The target is a DUF866 domain-containing protein from Pentapetalae, possibly a single domain of it. Its binding site consists of beta strands and adjoining loops, and the binder is an 87-residue miniprotein.

Target sequence: MVKFLLKIAADLQNLTNLQPQGGCDDPSFSYLFKCKLCLRDGTVTVIPGRGKPLTQEESEAENYAPLMLFECRGYEPIDYVFGGGWKVESLEGTKFEGVDLSGGDFAEYDEEGEYDVKISNLRSTFDVVK

Starting binder: ELEVYVKYYEDDGERDFKAEAEELEDDDDNYVDYRIIIKFVIDDEERKFRINLVVRRKGKRKREQTIIFMFEIDDGKYLEIKIKIIQ

A model of the two together, with the target as the first chain:
Amino acid sequence: MVKFLLKIAADLQNLTNLQPQGGCDDPSFSYLFKCKLCLRDGTVTVIPGRGKPLTQEESEAENYAPLMLFECRGYEPIDYVFGGGWKVESLEGTKFEGVDLSGGDFAEYDEEGEYDVKISNLRSTFDVVK
Amino acid sequence: ELEVYVKYYEDDGERDFKAEAEELEDDDDNYVDYRIIIKFVIDDEERKFRINLVVRRKGKRKREQTIIFMFEIDDGKYLEIKIKIIQ
Repeated sequence: MVKFLLKIAADLQNLTNLQPQGGCDDPSFSYLFKCKLCLRDGTVTVIPGRGKPLTQEESEAENYAPLMLFECRGYEPIDYVFGGGWKVESLEGTKFEGVDLSGGDFAEYDEEGEYDVKISNLRSTFDVVK
Repeated sequence: ELEVYVKYYEDDGERDFKAEAEELEDDDDNYVDYRIIIKFVIDDEERKFRINLVVRRKGKRKREQTIIFMFEIDDGKYLEIKIKIIQ
């Protein structure tokens, strides 16, 4: 049994707190995982609730934020495909809900801040954890 | 309620397989556990995938979550397991 922590990263322009709209255990947040079969039979267990928002500070540091925990036997998660159902807020506090990242980016104008906001360079990784 | 769809792709077509799914009985007020077992035969070999999901219980409002696993079995051979969780 191996535990994998799915983590995400992105470049955030004038945005912070990228996360599933209902939080890291949002029961409406949809996932697409790619996995590799390692054995003839196996088990994968998906456990929500271990995530944190991706902040502007973490984005600038090129760090990843945790999203989902996997416990695997005979299978290995290899990729996560970004979809919809995200929320994010501008540095002025303007909230963007229902954000769809399936196109690989997000761009808007924040009238309160009088600047553009953008999400780009979406990345994910699976780290082995204890 | 779970709806589980299993589709197998290879170079010369696709096939559907059936899955067994159940909600596990437990005392957790915050999370529900689901177990999904997919048994299928590829190249005359029986295989079994087991997927366990821990899902936050919704409030009074009905909600739907979709989780898709794409398993690479071999080069050009993929198993797609689509799980809809309706609470």

All structures and binding effects here are predicted by computer rather than measured. Each variant makes swaps in the binder and is compared with the parent sequence, the best design up to that point.

## Variant 1

Problem: What does Y31K/F49W, in strands 4 and 5, do?

Solution: The predicted effect is strongly negative. Binder Y31 originally hydrogen-bonds to target D25, and binder F49 rests against target L37 and Y75. The variant has no reliable pose, so crowding by the larger tryptophan is only a guess.

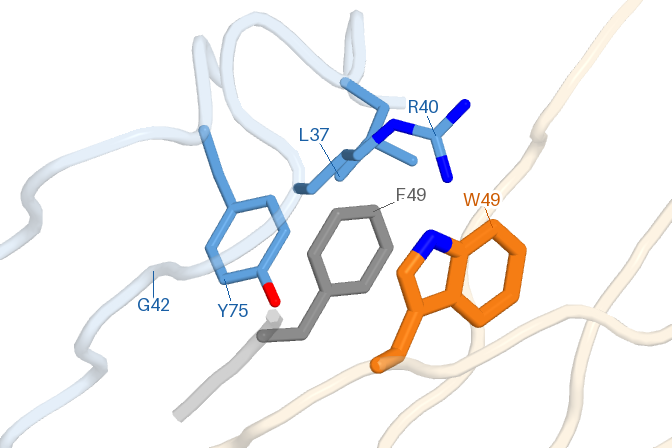
F49W near target L37, R40, G42 and Y75, with the old side chain gray, the new one orange and target residues blue. In every panel, a dashed line is a polar contact in that particular model; the description keeps to bonds found in a majority of the models.

## Variant 2

Problem: How does R47H/F69V, in strands 5 and 6, fare?

Solution: It ranks far worse. Binder F69 covers target F33, V44 and V46, whereas valine touches only target C35, probably leaving that hydrophobic patch underfilled. Binder position 47 barely reaches the target with either side chain.

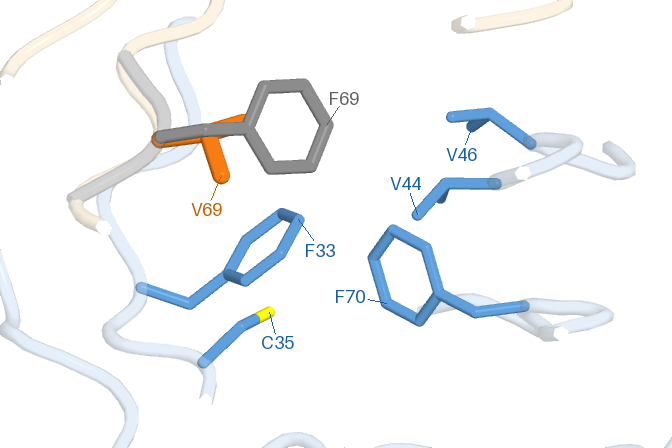
F69V among target F33, C35, V44, V46 and F70.

## Variant 3

Problem: What follows from R50K/I68L, in strands 5 and 6?

Solution: The variant is predicted to bind much worse. Binder K50 keeps arginine's contacts with target G42, T43 and V44. Binder L68 still touches target L32 but loses the backbone hydrogen bond to target F33. Isoleucine's beta-branching, which favors strands, may matter here.

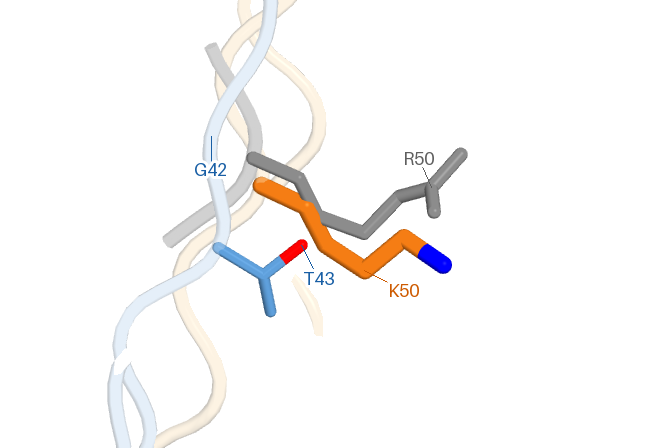
R50K beside target G42 and T43.

## Variant 4

Problem: How does F69K/E72M, both in strand 6, compare?

Solution: It ranks far worse. The pose shifts, binder K69 leaves target F33, V44 and V46, and binder M72 loses the backbone pairing with target C35 and L37. A charged side chain probably suits that nonpolar patch poorly.

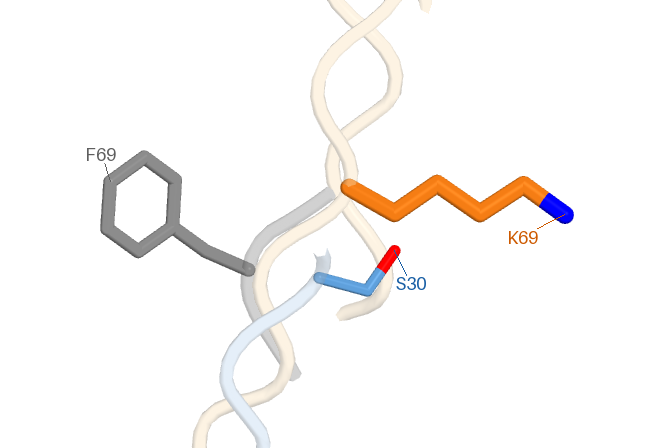
F69K near target S30, with the old binder laid onto the new pose.

## Variant 5

Problem: What is the effect of Y31M/I68Y, in strands 4 and 6?

Solution: The predicted effect is sharply negative. Binder M31 lacks the hydrogen bond to target D25. Binder Y68 lies against target S30 instead of L32 and no longer pairs with target Y31 and F33, suggesting a disturbed strand.

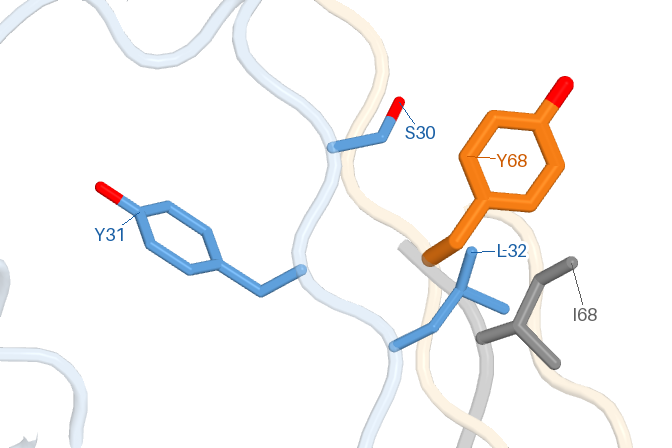
I68Y beside target S30, Y31 and L32.

## Variant 6

Problem: How does V55F/I67V, in strands 5 and 6, rank?

Solution: It ranks much worse. Binder I67 sits against target Y31 and F33, which the shorter valine only grazes, plausibly weakening the hydrophobic packing. Binder V55 brushes target P27, while phenylalanine finds no lasting contact.

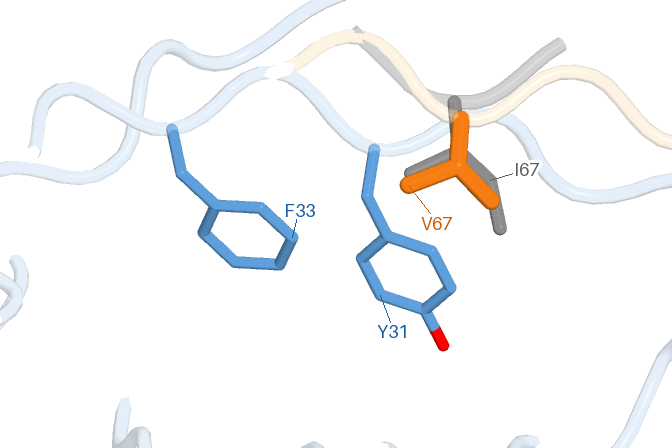
I67V beside target Y31 and F33.

## Variant 7

Problem: What does T66L/I68Y, both in strand 6, do?

Solution: This variant is predicted to bind far worse. Both positions keep their contacts along target S30 to F33, but elsewhere binder I51 loses its packing on target V44. The local contacts leave the drop unexplained, though both swaps remove strand-favoring, beta-branched residues.

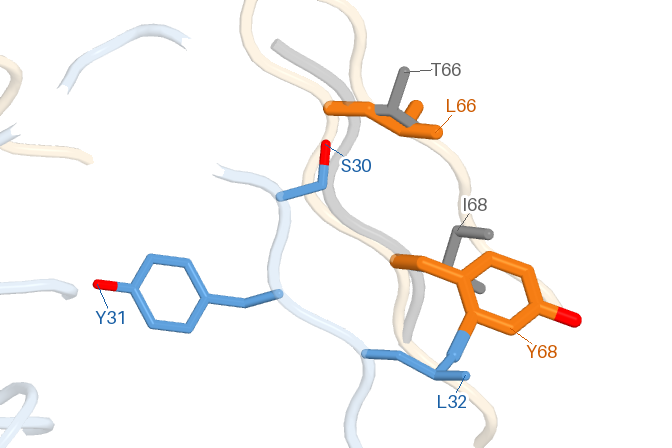
I68Y and T66L beside target S30, Y31 and L32.

## Variant 8

Problem: How does R50M/Q87E, in strands 5 and 7, fare?

Solution: It ranks worse. Binder M50 preserves the pairing with target G42 and V44 and the packing on T43, while binder E87 loses only a faint touch on target P27. Both swaps make the binder more negative, perhaps unhelpful near target D25 and D41.

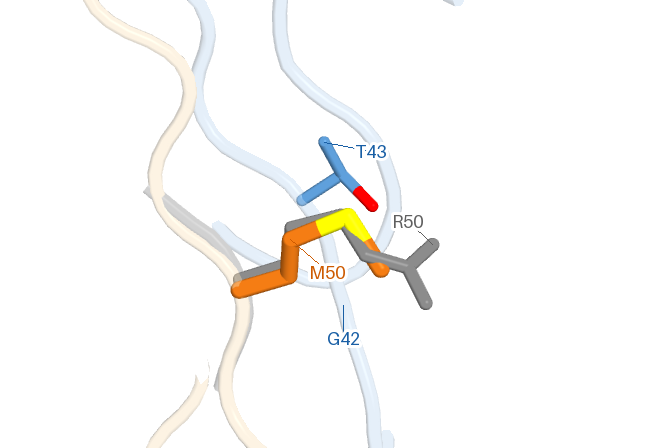
R50M next to target G42 and T43.

## Variant 9

Problem: What comes of N52D/L53D, both in strand 5?

Solution: The predicted effect is strongly negative, and no dependable pose emerges. In the parent sequence, binder N52 hydrogen-bonds to target T45 and pairs with V44 and V46, while binder L53 rests on target V46. Adjacent aspartates are probably costly to bury and are poor strand formers.

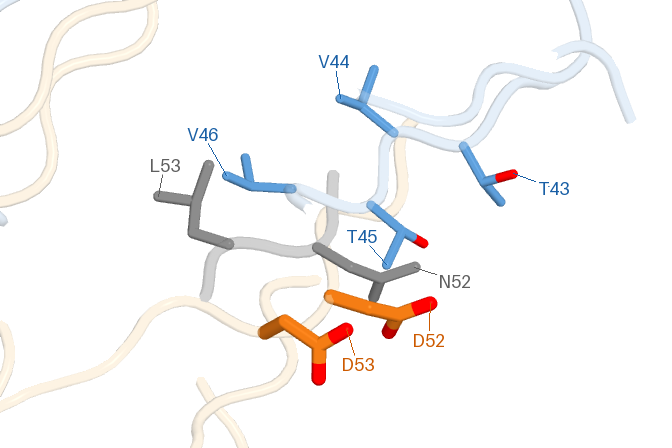
N52D and L53D along target T43, V44, T45 and V46.

## Variant 10

Problem: How does L53E/E72D, in strands 5 and 6, compare?

Solution: It is predicted to bind much worse. Binder E53 hardly reaches target V46, which leucine covers, again suggesting that charge is unwelcome here. Binder D72 keeps the backbone pairing with target C35 but loses it with L37.

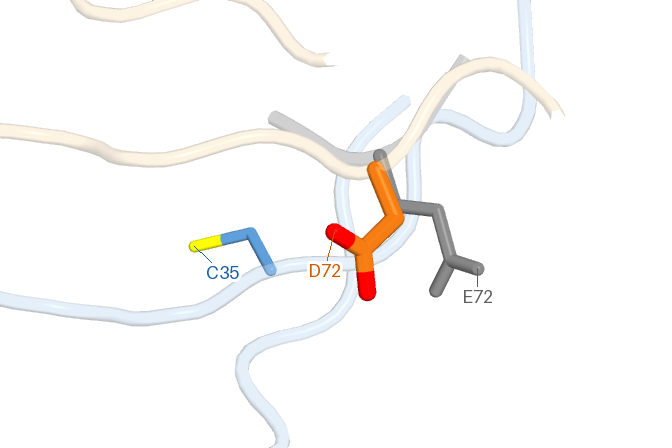
E72D beside target C35.

## Variant 11

Problem: What is the effect of F49V/V54I, both in strand 5?

Solution: The predicted effect is positive. Binder V49 gives up target L37 but keeps Y75, and binder I54 retains valine's contacts with target V46, I47 and P48. Binder K48 gains backbone pairing with target R40 and packing on D41. The smaller residue at 49 may let the strand settle closer, although neither swap is tested alone. Both carry forward into the new parent sequence.

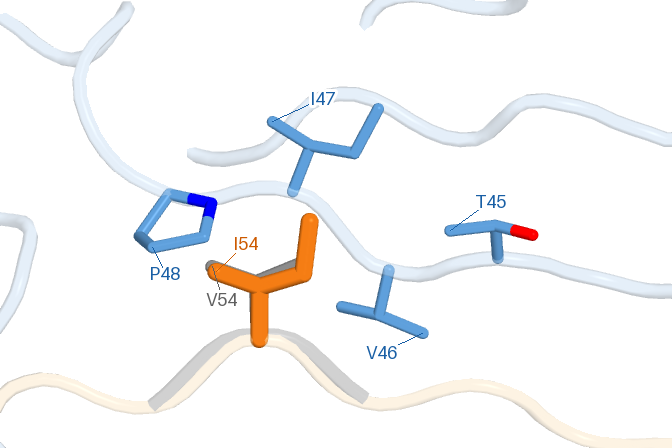
V54I beside target T45, V46, I47 and P48.

## Variant 12

Problem: How does Y31F/E45Q, in strands 4 and 5, rank?

Solution: It ranks about the same, so the parent sequence stays. Binder F31 still touches target P48 but cannot hydrogen-bond to D25, and binder Q45 loses the salt bridge to target R40. These polar links seem dispensable, perhaps because water replaces them.

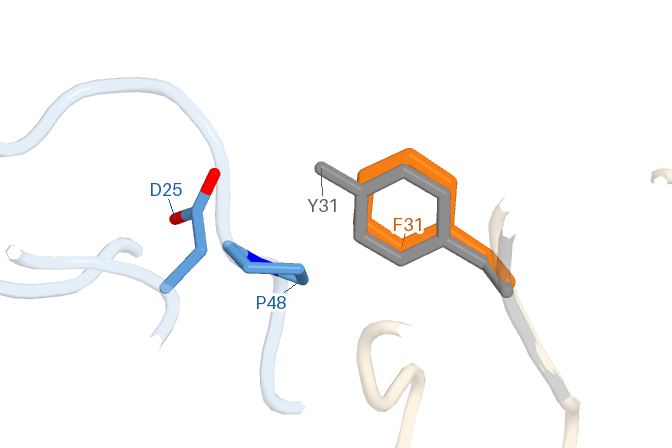
Y31F near target D25 and P48.

## Variant 13

Problem: What does R57I/I68L, in a loop and strand 6, do?

Solution: The variant ranks far worse and cannot be placed with confidence. Binder R57 has no stable target contact, whereas binder I68 pairs with target Y31 and F33 and touches L32. Suspicion falls on position 68, though the loop swap could affect folding.

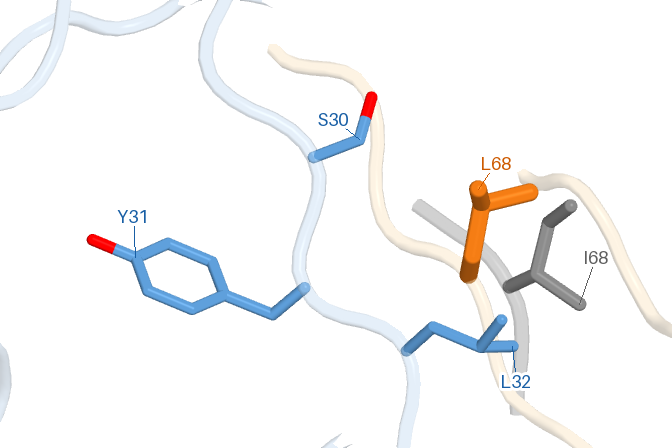
I68L near target S30, Y31 and L32.

## Variant 14

Problem: How does V49D/Q65N, in strands 5 and 6, fare?

Solution: It is predicted to bind far worse, with no trustworthy pose. Aspartate puts a charge where binder V49 meets target Y75. Asparagine may be too short to mimic binder Q65, which lies along target P27, S28 and F29 and hydrogen-bonds to the F29 backbone.

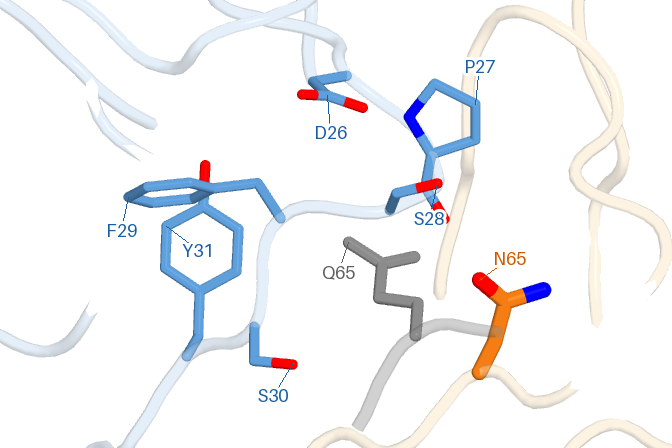
Q65N along target D26 to Y31, with the variant laid onto the parent sequence's pose.

## Variant 15

Problem: What follows from R47Y/M70L, in strands 5 and 6?

Solution: The variant is predicted to bind better. Binder R47 touches target R40, while tyrosine reaches both R40 and L37, plausibly adding nonpolar contact and removing charge repulsion. Binder L70 keeps methionine's pairing with target F33 and C35 and its packing on K34. Either swap could contribute, and both join the parent sequence.

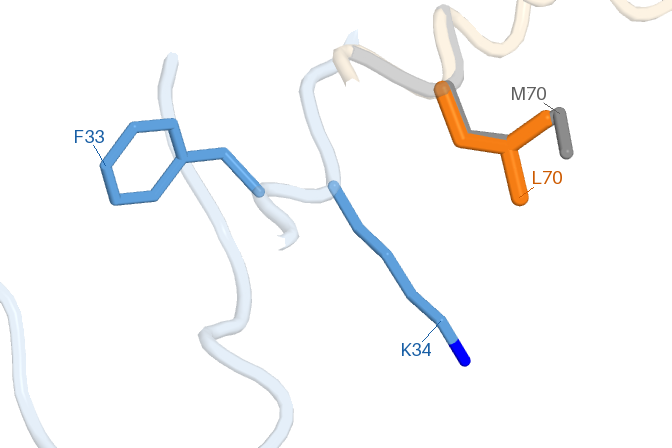
M70L beside target F33 and K34.

## Variant 16

Problem: How does Y47L/R50L, both in strand 5, compare?

Solution: It ranks much worse. Binder L47 still meets target L37 and R40, and binder L50 still meets target G42, T43 and V44, so the contacts offer no explanation. Losing the aromatic ring or the positive charge might matter.

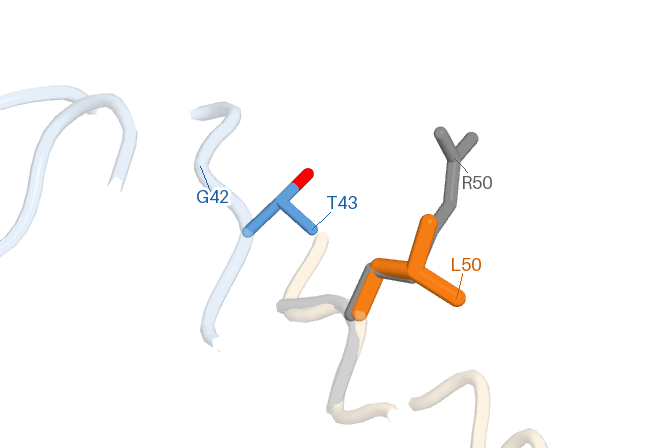
R50L beside target G42 and T43.

## What the target wants

The best design is variant 15, which carries R47Y/F49V/V54I/M70L. It ranks far better than the start, and its predicted interface is confident.

Final binder: ELEVYVKYYEDDGERDFKAEAEELEDDDDNYVDYRIIIKFVIDDEEYKVRINLIVRRKGKRKREQTIIFLFEIDDGKYLEIKIKIIQ

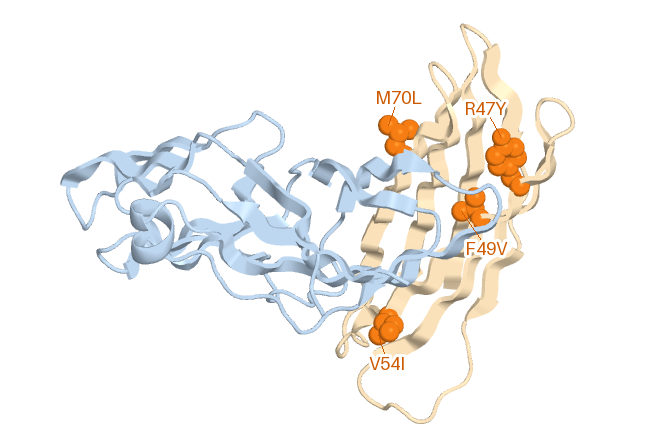
The final complex, with the target pale blue, the binder pale orange and side chains changed from the start as orange spheres.

The predictions favor backbone pairing of binder strand 5 along target R40 to V46, and of strand 6 along target Y31 to L37. Hydrophobic binder side chains fill in: F69 over target F33, V44 and V46, L53 on target V46, and I67 against target Y31 and F33. The preferred combinations also have tyrosine at binder position 47, valine at 49, isoleucine at 54 and leucine at 70.

Because swaps come in pairs, individual preferences are inferred. Binder R50 and I68 look worth keeping, since every variant replacing either ranks worse, and N52 and Q65 supply hydrogen bonds. The polar links from binder Y31 and E45 appear optional. The predictions disfavor charges at binder positions 49, 52, 53 and 69, smaller side chains at 67 and 69, and swaps that loosen the strand pairing.